# Predicted effects of mutations in a 71-residue minibinder against a DUF4382 domain-containing protein from Acidobacteriota

Target sequence: MIHTFSKRQSAALLLIPMLALAGCKRKETVKVEQTDEEGPRLASTVHTGDPKSDTQLVNGFYAIEQNAWRWTAQRFSVVLRPPAGGAQRGATLNLQLTVPDATIAKLKTIALTATIGGVMLPPETYTQPGQYTYTRDVAPNLLTSEAVRIDFQTDKSLPPGTADARELGVIVAAVGLDAK

Starting minibinder, the first template: QFSEEEMEEIYRLVRREVERRGGKMSASEILRMVRRIARRYIREHGLDEDYSEEDILKLFRFAFRYMDELQ

Backbone model:
Amino acid sequence: MIHTFSKRQSAALLLIPMLALAGCKRKETVKVEQTDEEGPRLASTVHTGDPKSDTQLVNGFYAIEQNAWRWTAQRFSVVLRPPAGGAQRGATLNLQLTVPDATIAKLKTIALTATIGGVMLPPETYTQPGQYTYTRDVAPNLLTSEAVRIDFQTDKSLPPGTADARELGVIVAAVGLDAK
Amino acid sequence: QFSEEEMEEIYRLVRREVERRGGKMSASEILRMVRRIARRYIREHGLDEDYSEEDILKLFRFAFRYMDELQ
């Protein structure tokens, strides 16, 4: 807090070392110093091929592949910052995913569900291999905080086996909340 | 930015606080908690600089993962 100030300065000859004021460190700002809720900014969209995405990919994402994407487990989760205006107008959730040939060959179908704030969004079922975007509206009342957790799951997964020791859901390139 | 040793101490404080709260916190509660712990650490150790955005995000992810492990 508050304050204040520095050890000493000698701007003036009349100084006063009234300073024990430096209780808090001096911030480098020409702007008014804020004291409370300021802190780091989470992104509203995360690209899983970027190593910086690790801090917002909470669970269920495997290592980066091709500098572009990651496999997921059956359950995976992210934290995102609601976009500007989200608490007033809502947002659009977009998950960019790939369902590979092997997934459909083995599982025939795979369904994806997202949950935010205890609210389950409508699932999507994929019956063919391909690249898809899972897109859903998110109500304003779910976007009133500075961070929101989104939990995804698939109804099936490729189980661990000798060819790949991982449990595999889908491939994800990006996930975000877009302003409306 | 915290040194590696400082981060290890703060990770232990975060772990303890997640345990104390019973492992159930919203994303916003976790973010506020890690900021508060980091600011308190800075104050108690007389550090001159505030925490970095990267350090807070590391603590945030750690807290989430630890919370999930307790579930």

All structures, contacts and effects on binding reported here were computed in silico, with variants compared by a model's interface score, and none was measured experimentally.

## 1. E49H + E53S + R61K

The variant E49H + E53S + R61K is predicted to be tolerated, scoring about the same as the template, which was retained. Glu49, in a loop of the binder, had no lasting contact with the target, and neither did His49. Glu53, in helix 3, lay against target Pro40 and its side chain hydrogen-bonded to the backbone of target Arg41; Ser53 kept only the Pro40 contact. Arg61, also in helix 3, hydrogen-bonded to the backbone of target Asp54 and Leu57 and lay against Asp54 and Thr55. Lys61 preserved those hydrogen bonds, formed a salt bridge with Asp54, and touched Thr55 and Val58. The retained positive charge at position 61 probably helped to offset the hydrogen bond lost at position 53.

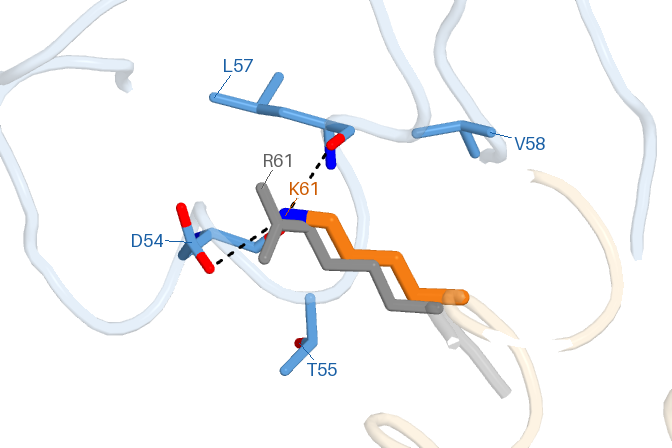
Close-up of R61K, with the old side chain in gray, the new one in orange and target residues Asp54, Thr55, Leu57 and Val58 in blue. These views use one predicted model apiece and draw its polar contacts as dashes; a bond that most other predictions lack is treated as absent in the text.

## 2. A27E

The single mutation A27E is predicted to be highly damaging, and the template was unchanged. Ala27 sits in helix 2 of the binder, where its small methyl side chain lay against target Ala147 and Val148. With Glu27 the model gave no confident placement of the binder, so no replacement contacts can be described. A likely reason is that a larger, charged side chain is poorly suited to a spot lined by small and nonpolar target residues.

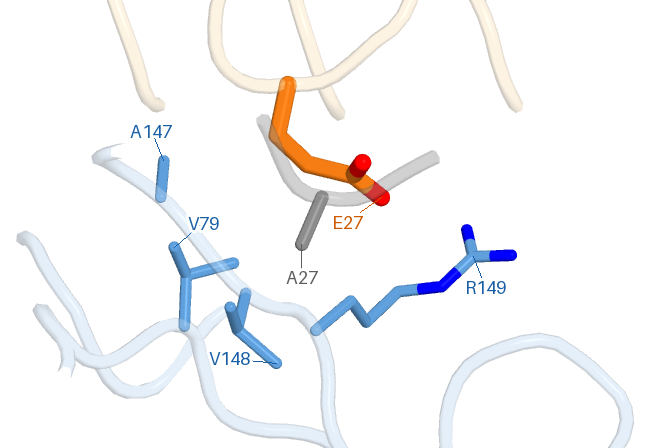
Close-up of A27E, with target residues Val79, Ala147, Val148 and Arg149.

## 3. L47Q

By the score, the L47Q variant is far inferior to the template, which was kept. Leu47 lies in a loop of the binder and had no lasting contact with the target, so the loss cannot be traced to a broken interface contact. The binding pose of the variant was not predicted with confidence. Leucine is nonpolar and glutamine is polar, so the mutation may have disturbed packing within the binder itself, although the contacts cannot confirm this.

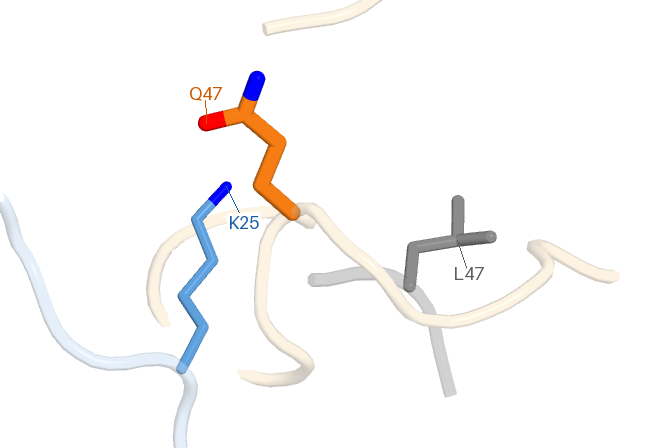
Close-up of L47Q, with the variant laid onto the earlier design's pose and target residue Lys25 shown.

## 4. A27I + L31H + E53W

Predicted affinity is much lower for the variant A27I + L31H + E53W, and the template stayed in place. In the template, Ala27 and Leu31, both in helix 2, lay against target Ala147 and Val148 and against target Glu146, respectively. Glu53, in helix 3, touched Pro40 and hydrogen-bonded to the backbone of Arg41. None of the three new side chains could be assigned reliable contacts, because the pose was uncertain. Two of the mutations, A27I and E53W, added bulk at the interface, which may have hindered the original fit, but the variant does not show which mutation was responsible.

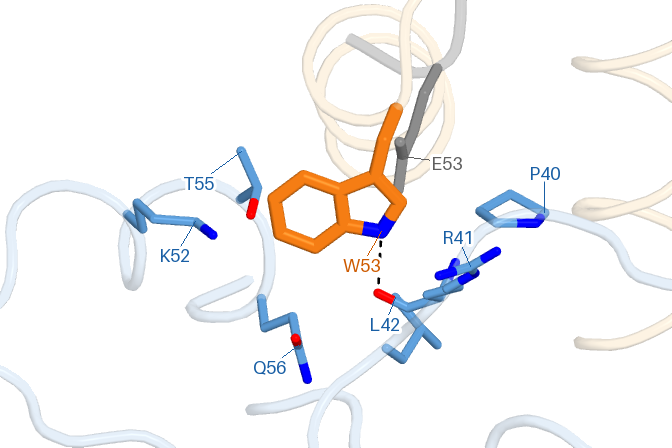
Close-up of E53W, with target residues Pro40, Arg41, Leu42, Lys52, Thr55 and Gln56.

## 5. E53N + L57K + R61K

The variant E53N + L57K + R61K is predicted to bind much better than the template and replaced it. All three mutations are in helix 3. Asn53 kept the contact with target Pro40 but not the hydrogen bond that Glu53 had made to the backbone of Arg41. Leu57 had touched Pro40 and Thr55, whereas Lys57 touched only Thr55. Lys61 retained the hydrogen bonds of Arg61 to the backbone of Asp54 and Leu57, along with the Thr55 contact, and gained a salt bridge with Asp54. The binder also shifted on the target. The favorable charge pairing at Asp54 may have contributed, but R61K had also been present in the first variant, which brought no clear gain, so it is unlikely to explain the improvement alone. The separate effects of E53N and L57K remain unresolved.

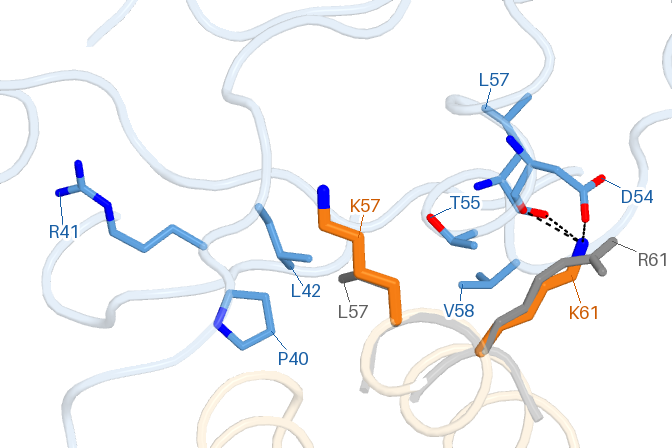
Close-up of R61K and L57K, with target residues Pro40, Arg41, Leu42, Asp54, Thr55, Leu57 and Val58.

## 6. L31F

Tested alone on the new template, L31F is predicted to be very harmful, so the template did not change. Leu31, in helix 2, lay against target Glu146. Phe31 reached further, touching Pro40 and Leu42 as well as Glu146. The pose shifted, the neighboring Ala27 lost its contact with Val148, and Arg65 gained a hydrogen bond to Asn59. The larger aromatic side chain may have displaced the helix from a better fit, but the contacts do not account for so large a loss.

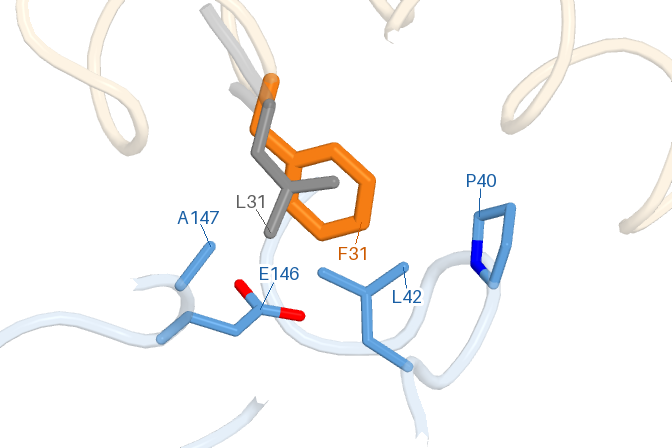
Close-up of L31F, with target residues Pro40, Leu42, Glu146 and Ala147.

## 7. A27P + F60A + F64L

The variant A27P + F60A + F64L is predicted to bind worse than the template, which was retained. Pro27, in helix 2, touched target Val79 and Arg149 in addition to the Ala147 and Val148 already contacted by Ala27. In helix 3, Phe60 had lain against Leu42, but Ala60 had no lasting target contact. Phe64 had lain against Val58 and Val79, whereas Leu64 contacted Leu42 instead. The binder adopted a different pose overall. Loss of the large nonpolar side chain at position 60 is a plausible contributor, though the mutations were not tested separately.

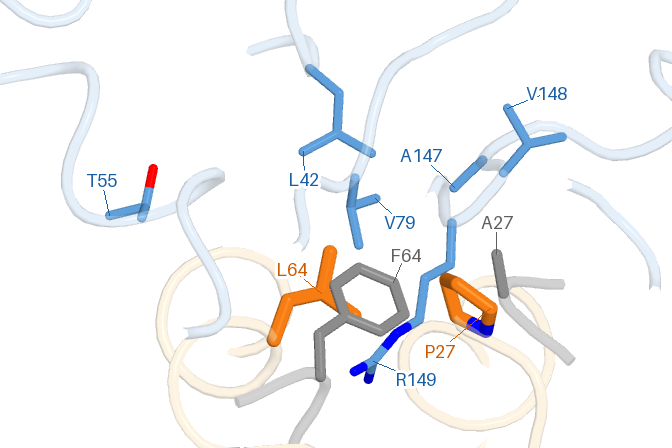
Close-up of A27P and F64L, with the old binder laid onto the new pose and target residues Leu42, Thr55, Val79, Ala147, Val148 and Arg149 shown.

## 8. A27M + R43N + N53V

A27M + R43N + N53V is predicted to be severely damaging as a combination, and the template was left as it was. At position 27 in helix 2, methionine touched target Ala147 and Arg149, while alanine had touched Ala147 and Val148. Position 43, in the same helix, had no lasting target contact before or after mutation. Val53, in helix 3, kept the contact that Asn53 had made with Pro40. The pose shifted: Tyr51 gained contact with Pro40 and Lys57 a hydrogen bond to Gln56, but Phe60 lost Leu42, Phe64 lost Val79, and Asp68 lost its hydrogen bond to Asn59. The bulk of Met27 may have pushed the helices out of register with the target, although the combination does not isolate its effect.

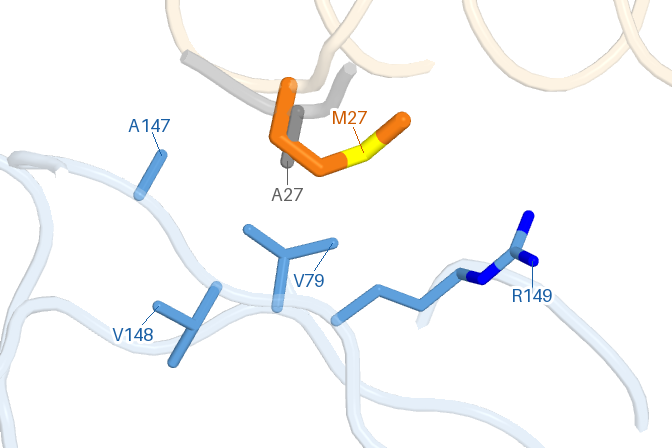
Close-up of A27M, with target residues Val79, Ala147, Val148 and Arg149.

## 9. R39Y + F60Y + K61D

With R39Y + F60Y + K61D, the binder is predicted to bind far worse, and the template was not replaced. Arg39, in helix 2, had hydrogen-bonded to the backbone of target Glu38. Phe60, in helix 3, had lain against Leu42. Lys61, one position further along, had hydrogen-bonded to the backbone of Asp54 and Leu57, formed a salt bridge with Asp54, and touched Thr55. No trustworthy contacts were predicted for the mutated residues. The clearest likely problem is K61D, which put a negative charge where the lysine had paired with the negative Asp54, but the other two mutations may also have contributed.

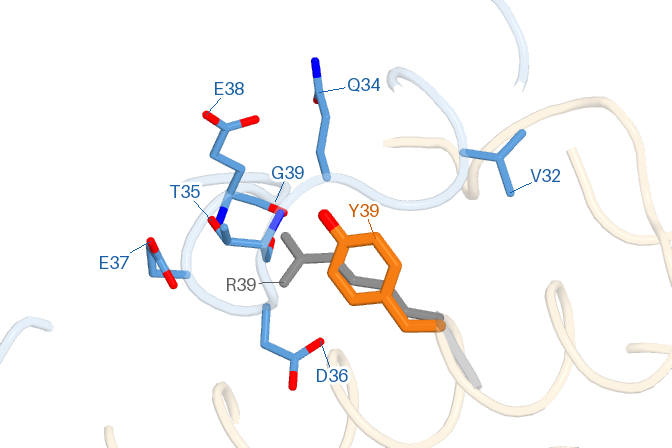
Close-up of R39Y, with the variant laid onto the earlier design's pose and target residues Val32, Gln34, Thr35, Asp36, Glu37, Glu38 and Gly39 shown.

## 10. R32K

The conservative mutation R32K is nevertheless inferior by the score, and the template was kept. Arg32, in helix 2, was only at the fringe of the interface, in marginal contact with target Glu146, and Lys32 was placed in much the same way. Both side chains are positively charged, so charge does not explain the result. Neither do the contacts, which were essentially unchanged.

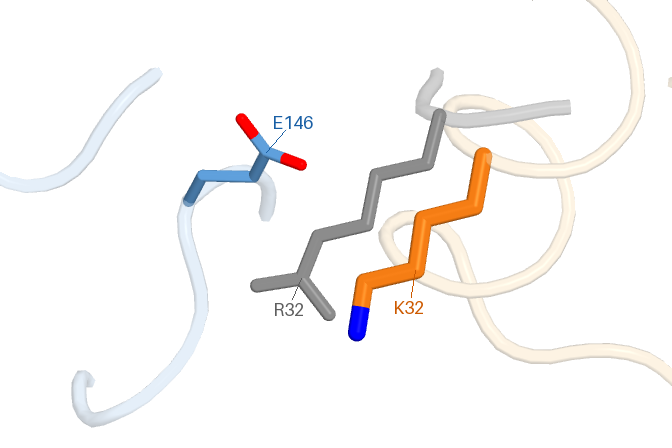
Close-up of R32K, with target residue Glu146.

## 11. R35Y + E49R + D68E

Predicted affinity is lower for R35Y + E49R + D68E, which left the template in place. Arg35, in helix 2, had formed a salt bridge with target Glu146 and hydrogen-bonded to the backbone of Pro40. Tyr35 instead touched Glu37 and hydrogen-bonded to the backbone of Gly39 and Arg41. In the loop, Glu49 lost its hydrogen bond to the backbone of Val32 on mutation to arginine. Glu68, in helix 3, kept the salt bridge of Asp68 with Arg149 but not its hydrogen bond to Asn59. The pose also shifted: Ala27 exchanged Val148 for Val79, Leu31 lost Glu146, and Phe60 lost Leu42. Tyrosine is uncharged and cannot replace the salt bridge with Glu146, which probably contributed to the loss.

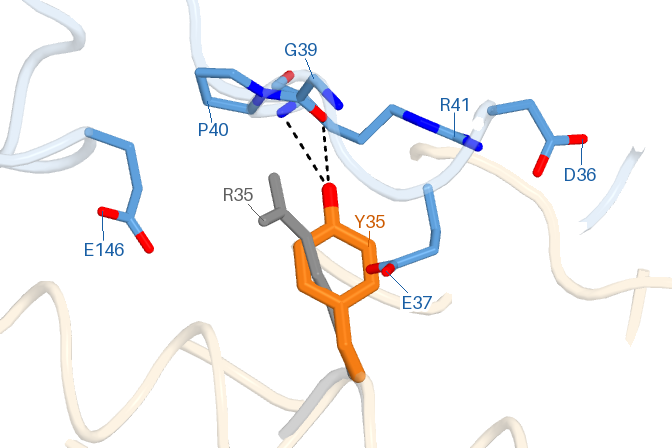
Close-up of R35Y, with target residues Asp36, Glu37, Gly39, Pro40, Arg41 and Glu146.

## 12. F64V

The single mutation F64V is predicted to be advantageous, and the variant became the new template. Phe64, in helix 3, had lain against target Val58 and Val79, while the smaller Val64 touched only Val58. The pose shifted slightly around this change: Ala27 exchanged Val148 for Val79, and Arg65 gained a hydrogen bond to Asn59. The reduced bulk may have allowed a better overall fit, with valine still offering a nonpolar surface to Val58.

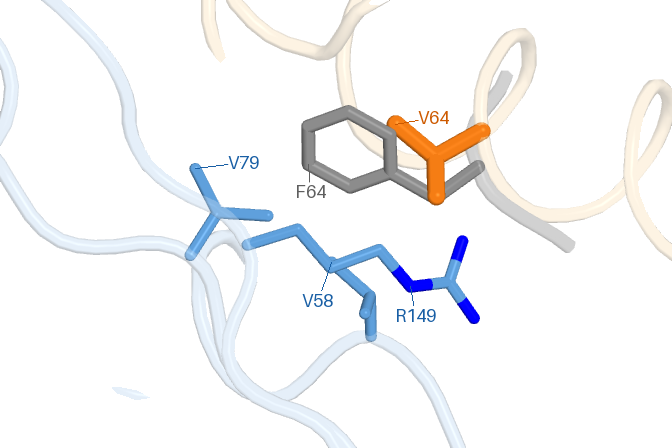
Close-up of F64V, with target residues Val58, Val79 and Arg149.

## 13. R39K + E49T + R65Q

The combination R39K + E49T + R65Q is predicted to be harmless, with a score close to that of the template, which was not replaced. Positions 39, in helix 2, and 49, in the loop, had no lasting target contacts either before or after mutation. Arg65, in helix 3, had hydrogen-bonded to the backbone of target Val58 and to Asn59. Gln65 kept the first of these but lost the second, and the pose shifted. Glutamine lacks the positive charge but is still polar, which may be why part of the hydrogen bonding survived.

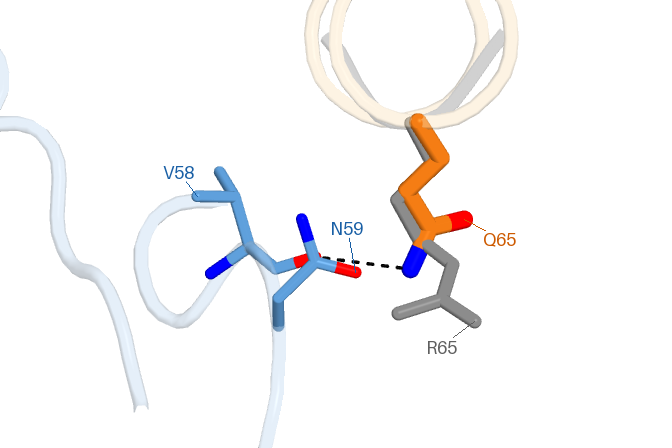
Close-up of R65Q, with target residues Val58 and Asn59.

## 14. I42V + Y51G + R65Q

The variant I42V + Y51G + R65Q is predicted to be very damaging, and the template was retained. Ile42, in helix 2, had no lasting target contact, and nor did Val42. Tyr51, in the loop before helix 3, had lain against target Pro40, a contact that Gly51 did not make. Gln65 made neither the hydrogen bond to the backbone of Val58 nor the one to Asn59 seen with Arg65. The whole binder was placed differently. Because R65Q had been harmless in the preceding combination, loss of the aromatic side chain at position 51 is a more likely contributor, although I42V was also new.

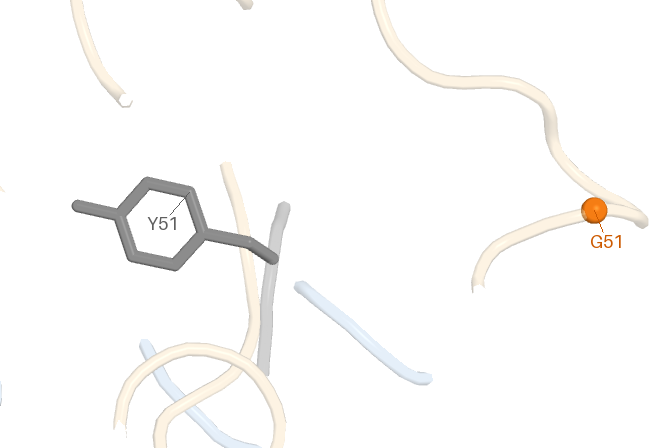
Close-up of Y51G, with the old binder laid onto the new pose and no target residue close enough to be drawn.

## 15. L31Y + L47A + N53K

By the score, L31Y + L47A + N53K is much inferior to the template, which remained in use. Leu31, in helix 2, had lain against target Leu42 and Glu146, and Asn53, in helix 3, against Pro40. Leu47, in the loop, had no lasting target contact. The predicted pose was too uncertain for the new contacts to be read. L47Q had also been very harmful, so loss of the large nonpolar side chain at position 47 may again have weakened the binder's own packing, but the other mutations cannot be excluded.

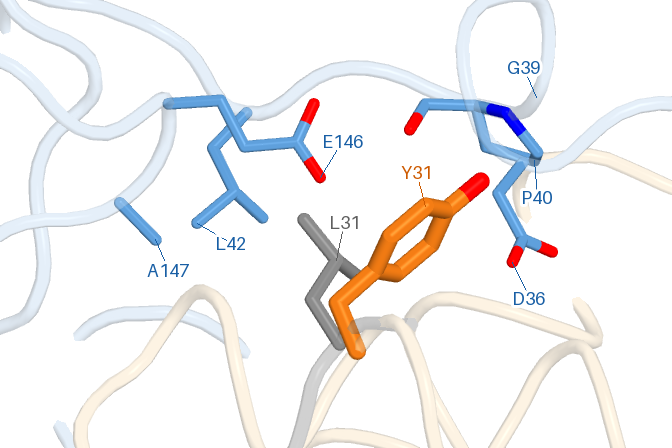
Close-up of L31Y, with the variant laid onto the earlier design's pose and target residues Asp36, Gly39, Pro40, Leu42, Glu146 and Ala147 shown.

## 16. S28D + L31F + F60L

The variant S28D + L31F + F60L is predicted to bind better than the template and was carried forward in its place. Ser28, in helix 2, had only grazed target Ser145, Glu146 and Ala147. Asp28 lay against Ser145 and hydrogen-bonded to the backbone of Glu146, despite the nearby like charge of the Glu146 side chain. Phe31 touched Pro40 and Ala147 in addition to the Leu42 and Glu146 contacted by Leu31. In helix 3, Leu60 retained the contacts of Phe60 with Leu42 and Val79. Ala27 gained contact with Arg149, while Lys57 lost a hydrogen bond to the backbone of Arg41. L31F had been harmful alone on an earlier template; the smaller side chains now at positions 60 and 64 may have made room for it, but this was not tested directly.

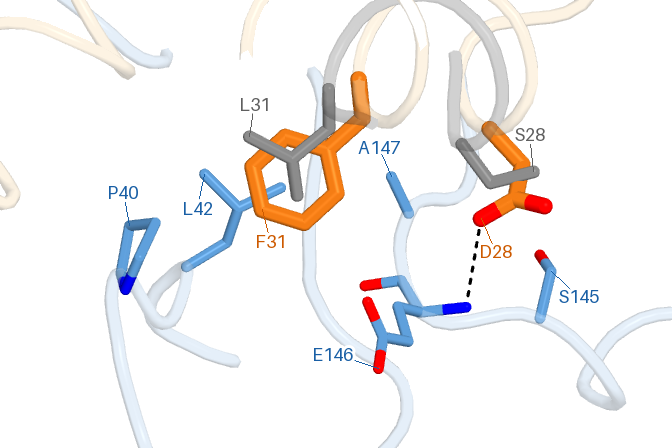
Close-up of L31F and S28D, with target residues Pro40, Leu42, Ser145, Glu146 and Ala147.

## Final design

The best design overall was the last variant, which carries S28D + L31F + E53N + L57K + F60L + R61K + F64V relative to the starting minibinder. It is predicted to bind far better than that starting design, with a confidently modelled interface.

Final minibinder: QFSEEEMEEIYRLVRREVERRGGKMSADEIFRMVRRIARRYIREHGLDEDYSNEDIKKLLKFAVRYMDELQ

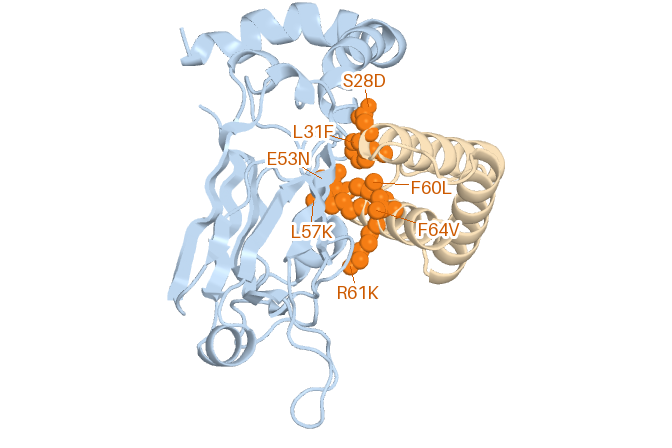
The whole final complex, with the target in pale blue, the binder in pale orange and the side chains that differ from the start as orange spheres.

## What this target wants from a binder

The predictions favor a binder that presents helices 2 and 3 to the target, with a nonpolar center and well-placed charges around it. In helix 2, position 27 favors a small residue: alanine was kept throughout, glutamate was very harmful alone, and isoleucine, proline and methionine appeared only in losing combinations. Position 31 favors a nonpolar side chain facing Pro40, Leu42 and Glu146, but the choice between leucine and phenylalanine depends on its surroundings. Arginine at position 35 is favored for its salt bridge with Glu146. Aspartate at position 28 can reach the backbone of Glu146, though its own contribution was not isolated.

In helix 3, position 61 favors a positive charge facing Asp54, and the one variant with aspartate there fared far worse. Position 60 favors a nonpolar residue large enough to reach Leu42, and position 64 favors the modest size of valine against Val58. Lysine at position 57 and asparagine at position 53 arrived together in a much improved variant, so their separate value is uncertain. Aspartate at position 68 pairs with Arg149 and hydrogen-bonds to Asn59. Arginine at position 65 can hydrogen-bond to Asn59 and the backbone of Val58, though glutamine was tolerated in one combination.

Outside these helix contacts, the predictions favor keeping Tyr51 against Pro40 and leaving Leu47 alone, even though Leu47 does not touch the target. They advise against added bulk or negative charge at position 27, negative charge near Asp54, and the assumption that a mutation harmful on one template will be harmful on every other.